# Substitutions in a nanobody directed at a bacterial DUF2846 protein

A phenylalanine marks the binding site on the target, a bacterial DUF2846 domain-containing protein. It lies in a loop rich in aromatic residues, beside a patch of strands.

Target sequence: MAVPPIPAGEARLWFYRDGGPYEIQASPYLRLNGRVTGIAEPDGAFYRDVAPRHYVVTVDSYLDSYVYQFASIDLAAGKEAYVKVLSMRRDKASGETGFARDIFYTRIIPADTARAEAAPRRFYGGS

Starting nanobody: EVQLVESGGGLVQAGGSLRLSCVASGINSSLLHMAWYRQPPGNERDWVATIERRGTASADSVKGRFTVSRDNAKNTLYLQMNSLEPEDTATYYCWDFKKNIWGQGTLVTVSS

A model of the two together, with the target as the first chain:
């Protein structure tokens, strides 16, 4: 896909997610250092142009868990990084009612792999 | 529901040490996903260190001088700061990045 060049003095963060059969009804918030930067749409990708600095990337989840729900990255000017949003199925605890919810988490993916994985996703916006 | 309170800041000479504490209180207050940030006067908050399930990480500017740890029995996160430099002067905040809860901060001033 054709996107504008990274603005001078900035860095670019890409976010992408597969469509996963258990997650199609949820679009959790993504946060950079606690501030919302977007939503993780199923089978989608987007980017944000940001100041070069350290970011802790989190995705909101329905439940506390021991699974990583964050990724950390140092971004330098002119550089890109790729954040994949993943999920796993949570088993219900004994005595819980209702249906199970997925647990969301993030991982930094190496650029070559991430470009291949993100390429088929629907692009829904940039900075 | 969860509250974070930092303490231990103060005035210290360059080369000195301080230990900051961040006490978590409230129902379901765990310290599994925590970070320290600092805000120098007139600047944005900068990352200092993170502690999570697999270990700790810290900014290059503090690596080898600052150590983050936790005491789950006391529900307290610590930042041990050694070999302090004037550029370490800032308000230090603890952050529960899973719950997106920040403490109110504790001021550290490092004099020459």

Nothing here is measured in a laboratory: the structures and the effects of substitutions are all computed. Residues are numbered sequentially along each chain, without an antibody numbering scheme.

That phenylalanine, target F70, initially meets all three of the binder's CDR loops, while the binder's framework lies against target N33, R53 and H54. Each step alters the reference, meaning the best design so far, which changes only when a variant is predicted to outperform it.

## 1. R to T at position 54

Binder R54, in CDR2, packs against target Y68. Substituting T leaves predicted binding about the same. The short threonine makes no stable target contact, which suggests that the arginine's packing contributes little.

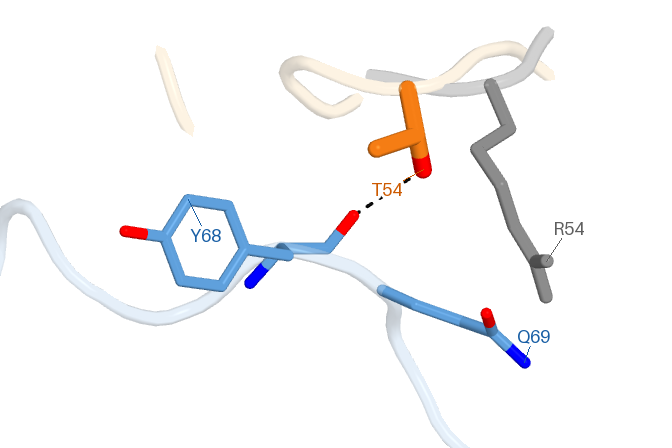
R to T at position 54 near target Y68 and Q69, with the old side chain gray, the new one orange and target residues blue. Throughout, dashed lines are the polar contacts of just the one model drawn; the description keeps to bonds found in a majority of the models.

## 2. E to L at position 52

Binder E52, also in CDR2, rests against target F70. Introducing L is predicted to lower binding, and the variant has no reliable modelled pose. Although leucine seems a natural partner for an aromatic ring, this position may prefer a polar side chain.

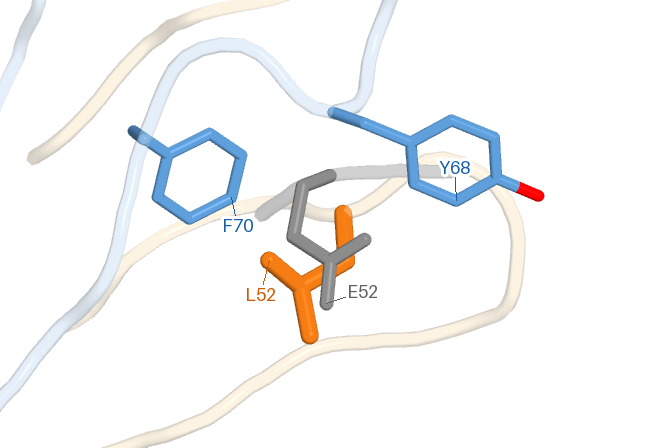
E to L at position 52, with target Y68 and F70.

## 3. F to D at position 97

Binder F97, in CDR3, packs against target V56, T58 and F70. For the D variant, predicted affinity declines sharply, and the complex cannot be modelled with confidence. Aspartate probably both removes hydrophobic packing and puts a charge on a largely nonpolar patch.

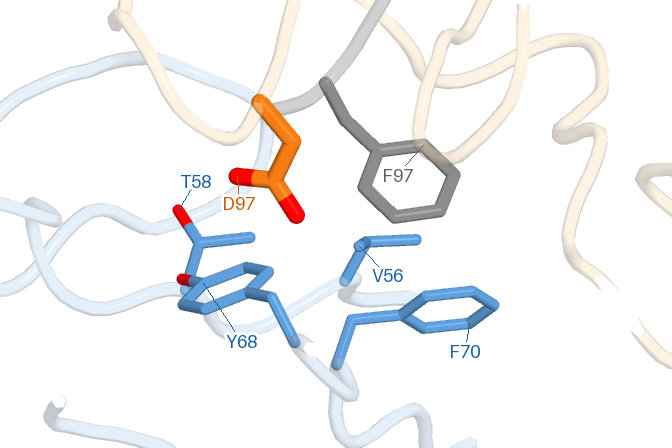
F to D at position 97, with target V56, T58, Y68 and F70.

## 4. R to P at position 53

Binder R53, in CDR2, lies against target Y68. With P in its place, computed affinity goes up, and this variant becomes the reference. The proline has no persistent target contact at this stage, so contacts do not explain the gain. Its ring may restrain CDR2 in a suitable shape.

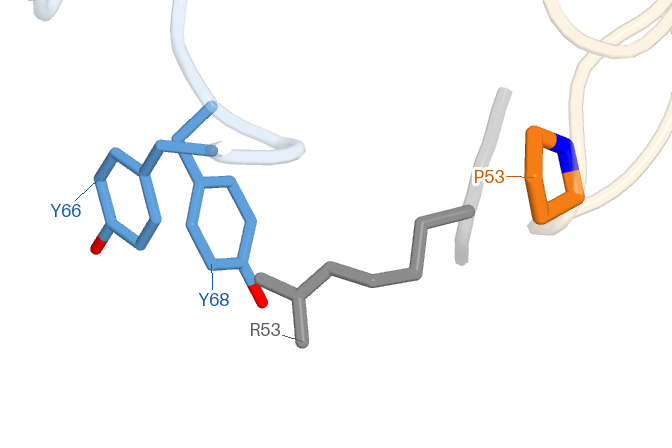
R to P at position 53, with target Y66 and Y68.

## 5. R to K at position 54

Binder R54 still packs on target Y68, now beside the proline. Predicted binding strength for the K variant is lower than for the reference, which keeps R54. Lysine preserves the charge and loses the contact. Threonine lost it too, without a penalty, so the contacts leave this decline unexplained.

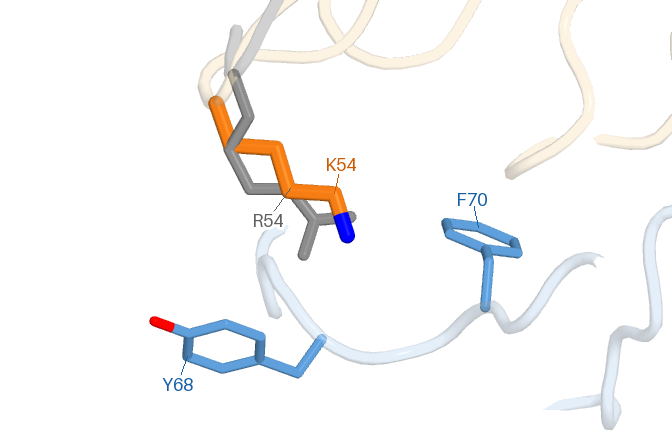
R to K at position 54, with target Y68 and F70.

## 6. H to F at position 33, R to K at position 54 and F to K at position 97

In the reference, binder H33 in CDR1 touches target F70, R54 touches target Y68, and F97 touches target V56 and F70. Together, the substitutions send predicted binding steeply downward and leave no dependable pose. K54 is already unfavorable alone, and K97 may repeat the problem of charge on a nonpolar patch, but their shares cannot be separated here.

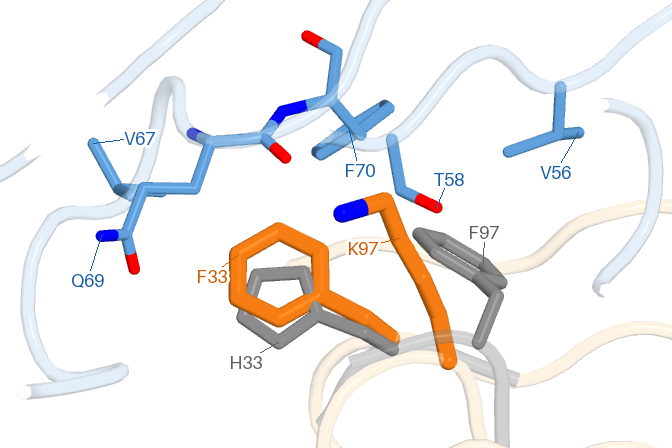
F to K at position 97 and H to F at position 33, overlaid on the earlier design's pose, with target V56, T58, V67, Q69 and F70.

## 7. H to F at position 33

Binder H33, which packs on target F70, is now replaced alone. Introducing F is expected to raise binding, and the variant becomes the reference. Phenylalanine keeps the F70 contact and also reaches target V67, plausibly because its larger, nonpolar ring covers more of the loop.

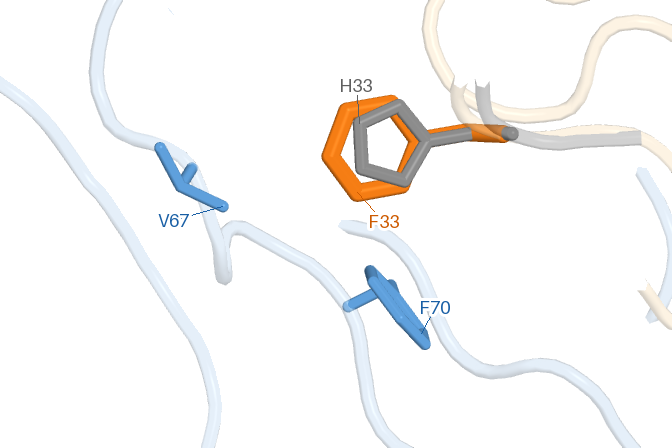
H to F at position 33, with target V67 and F70.

## 8. F to E at position 33, F to I at position 97 and K to G at position 98

Binder F33 packs on target V67 and F70, and F97 on target V56 and F70. Binder K98, in CDR3, hydrogen bonds to the backbone of target D64 and Y66. For the triple variant, modelled affinity improves, and all three substitutions are carried forward.

E33 retains the packing and adds a hydrogen bond to the backbone of target Y68. I97 keeps both hydrophobic contacts, while G98 holds no steady contact. No substitution can be credited individually, but neither aromatic ring appears essential.

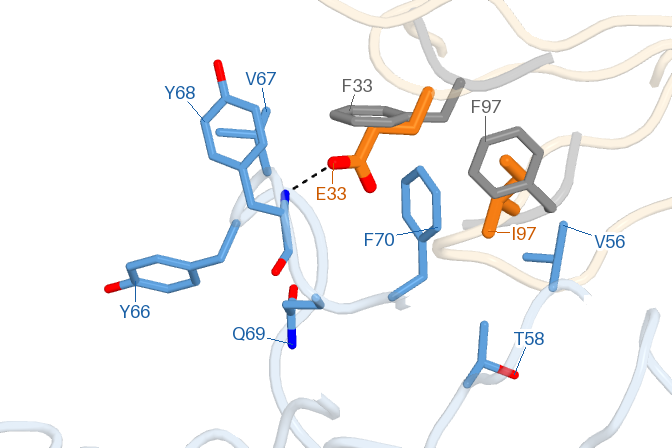
F to E at position 33 and F to I at position 97, with target V56, T58 and Y66 through F70.

## 9. E to R at position 33

Binder E33 packs on target V67 and F70 and bonds to the target Y68 backbone. With R, predicted affinity holds steady, and E33 stays. Arginine keeps only the F70 contact, so neither the negative charge nor that hydrogen bond seems to be required.

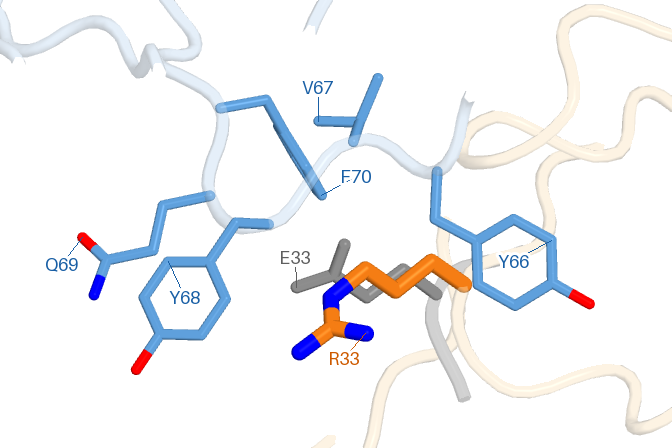
E to R at position 33, with target Y66 through F70.

## 10. R to V at position 54

Binder R54 continues to lean on target Y68. Computed binding strength for the V variant is level with the reference. Valine only grazes Y68, while binder E52 gains packing on target F70. The arginine again appears dispensable.

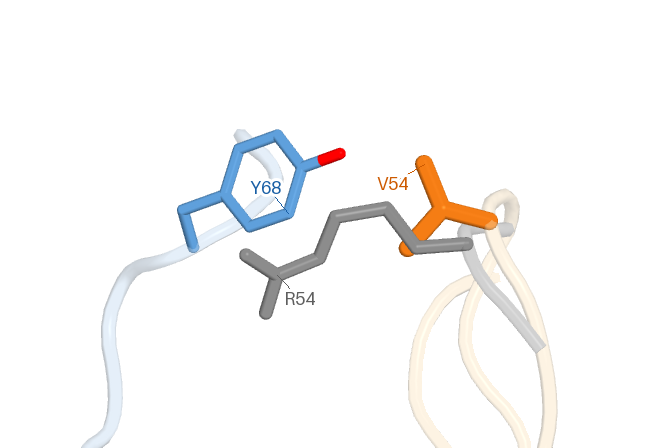
R to V at position 54, with target Y68.

## 11. E to Q at position 33

This substitution neutralizes binder E33, which contacts target V67, F70 and the Y68 backbone. Predicted binding moves in neither direction. Glutamine keeps these contacts and adds a hydrogen bond to the target Y66 backbone. The extra bond may only repay the cost of immobilizing a flexible side chain.

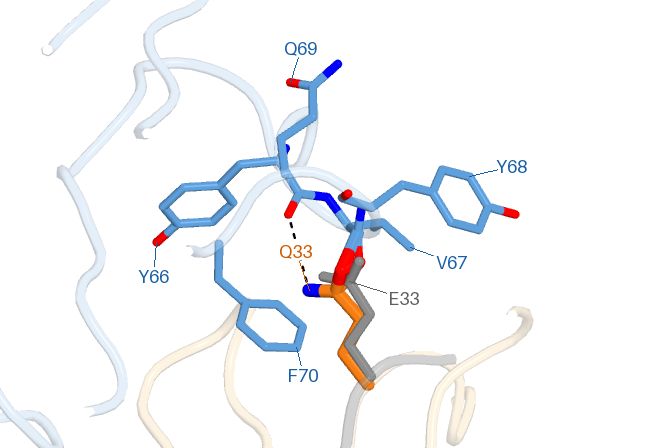
E to Q at position 33, with target Y66 through F70.

## 12. E to D at position 52, I to V at position 97 and N to F at position 100

Binder E52 lightly brushes target Y68 and F70, and I97 packs on target V56 and F70. Binder N100, in CDR3, hydrogen bonds to the backbone of target G34. Introducing all three substitutions is predicted to lower binding greatly, with no trustworthy pose remaining. Valine offers less hydrophobic surface, aspartate has less reach, and phenylalanine cannot form asparagine's hydrogen bond. Any of these could contribute.

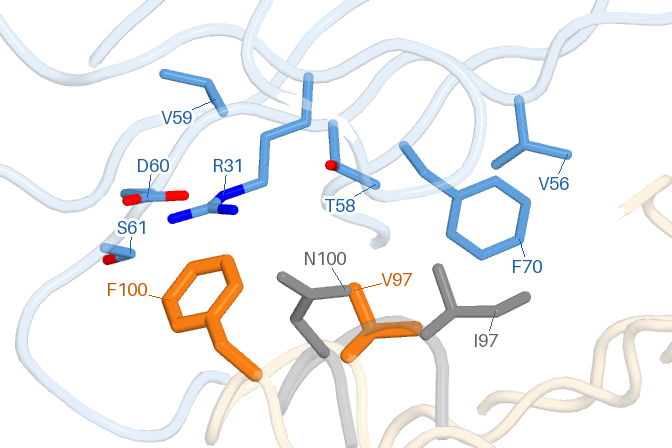
N to F at position 100 and I to V at position 97, with target residues including R31, V56, T58 and F70.

## 13. R to L at position 54

The reference still has binder R54 against target Y68. For the L variant, expected affinity holds steady. Leucine preserves the packing without a charge, yet fares like the valine that scarcely reaches the ring, suggesting there is little to gain from this contact.

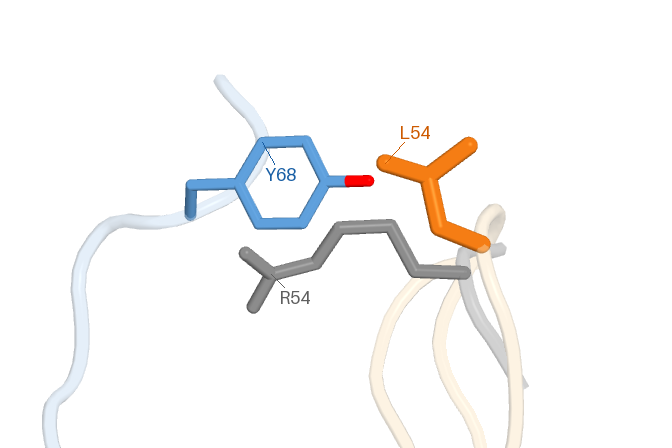
R to L at position 54, with target Y68.

## 14. E to N at position 33

Binder E33 remains against target V67 and F70, bonded to the Y68 backbone. With N, predicted affinity goes up, and the variant becomes the reference.

Asparagine packs on target F70 and hydrogen bonds to target Q69 and the Y66 backbone. Binder L32 also gains packing on target S65 and Y66, and binder T50 on target F70. Since glutamine carries the same amide and brings no gain, the shorter side chain may be what lets the binder settle closer to the loop.

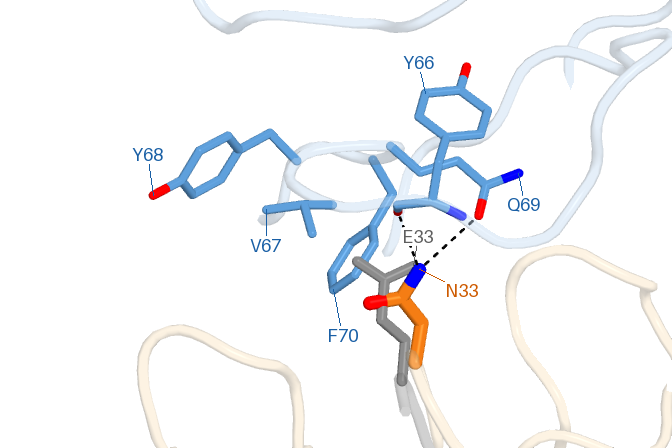
E to N at position 33, with target Y66 through F70.

## 15. R to A at position 54

This substitution trims binder R54, still in contact with target Y68, to a methyl group. Modelled binding strength for the A variant matches the reference. Alanine makes no lasting target contact, further evidence that this packing is optional and that lysine's penalty has another cause.

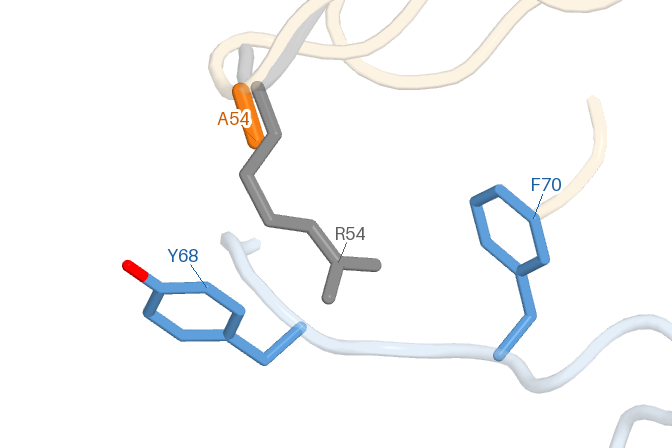
R to A at position 54, with target Y68 and F70.

## 16. E to T at position 52

Binder E52 packs on target F70. Substituting T has no clear effect on predicted binding, so E52 stays. Threonine keeps that contact. Binder N33 gains packing and a backbone hydrogen bond with target V67, and binder R54 bonds to target Y68, while binder N100 loses its packing on target G34. These shifts may offset one another, and the tolerance of threonine fits a preference for polarity here.

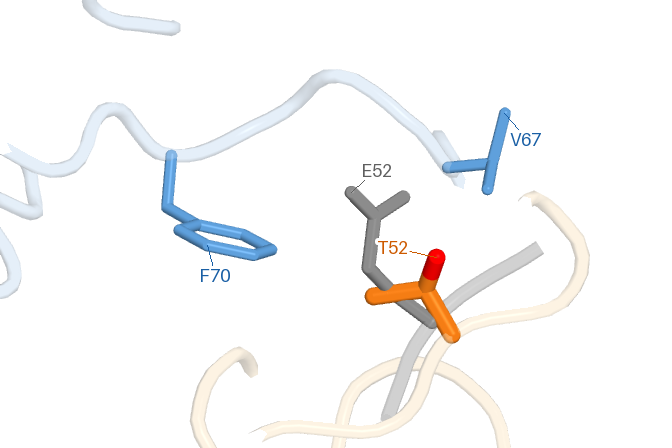
E to T at position 52, with target V67 and F70.

## 17. G to L at position 98

Binder G98 only skims target D64 and Q69. Introducing L is predicted to leave binding intact, and G98 is retained. Leucine packs on target D64, Q69 and F70. However, binder K99 loses its salt bridge and packing with target D64, and binder L32 loses target S65, so the added bulk seems to trade one set of contacts for another.

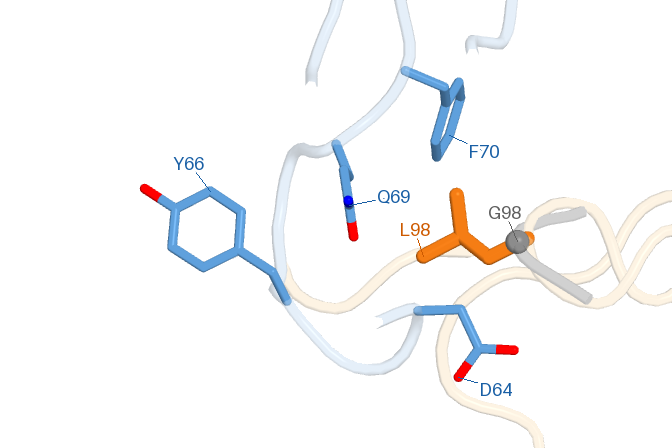
G to L at position 98, with target D64, Y66, Q69 and F70.

## The final design

The best design is the one from step 14. It differs from the start by H to N at position 33, R to P at position 53, F to I at position 97 and K to G at position 98. Its predicted binding is far stronger than the start's, and its interface is modelled with confidence, with binder P53 now resting on target V67.

Final nanobody: EVQLVESGGGLVQAGGSLRLSCVASGINSSLLNMAWYRQPPGNERDWVATIEPRGTASADSVKGRFTVSRDNAKNTLYLQMNSLEPEDTATYYCWDIGKNIWGQGTLVTVSS

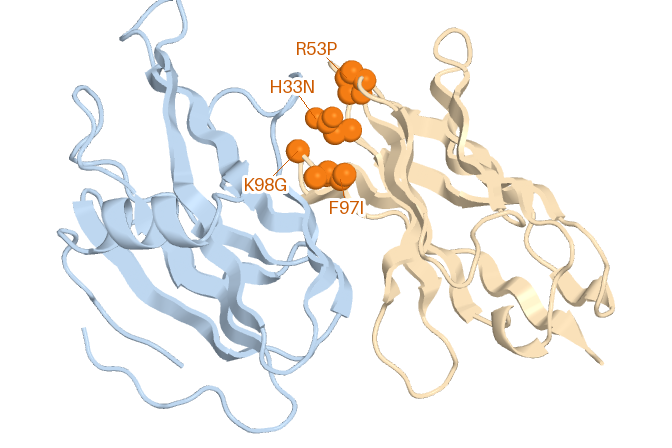
The final complex, with the target pale blue, the binder pale orange and side chains that differ from the start as orange spheres.

## What the predictions favor against this target

The predictions favor a binder that surrounds target F70 and hydrogen bonds to the loop preceding it. Binder position 97 calls for a substantial hydrophobic side chain, I or F, against target V56 and F70. Position 33 accepts varied chemistry but does best with the short amide of N, which bonds to target Q69 and the Y66 backbone. Proline is favored over arginine at position 53, and polar E or T suits position 52. Position 54 tolerates R, T, V, L and A, and position 98 takes G or L.

The rest of the modelled interface is not tested by single substitutions. Binder E44 and D46 form salt bridges with target R53, binder W47 packs on target H54, and binder Y37 and W95 meet target N33. Binder S30 and L32 engage target S65, binder K99 pairs with target D64, and binder N100 bonds to the target G34 backbone.

The predictions argue against a charge at binder position 97, L at position 52, K at position 54, and the combination of D52, V97 and F100.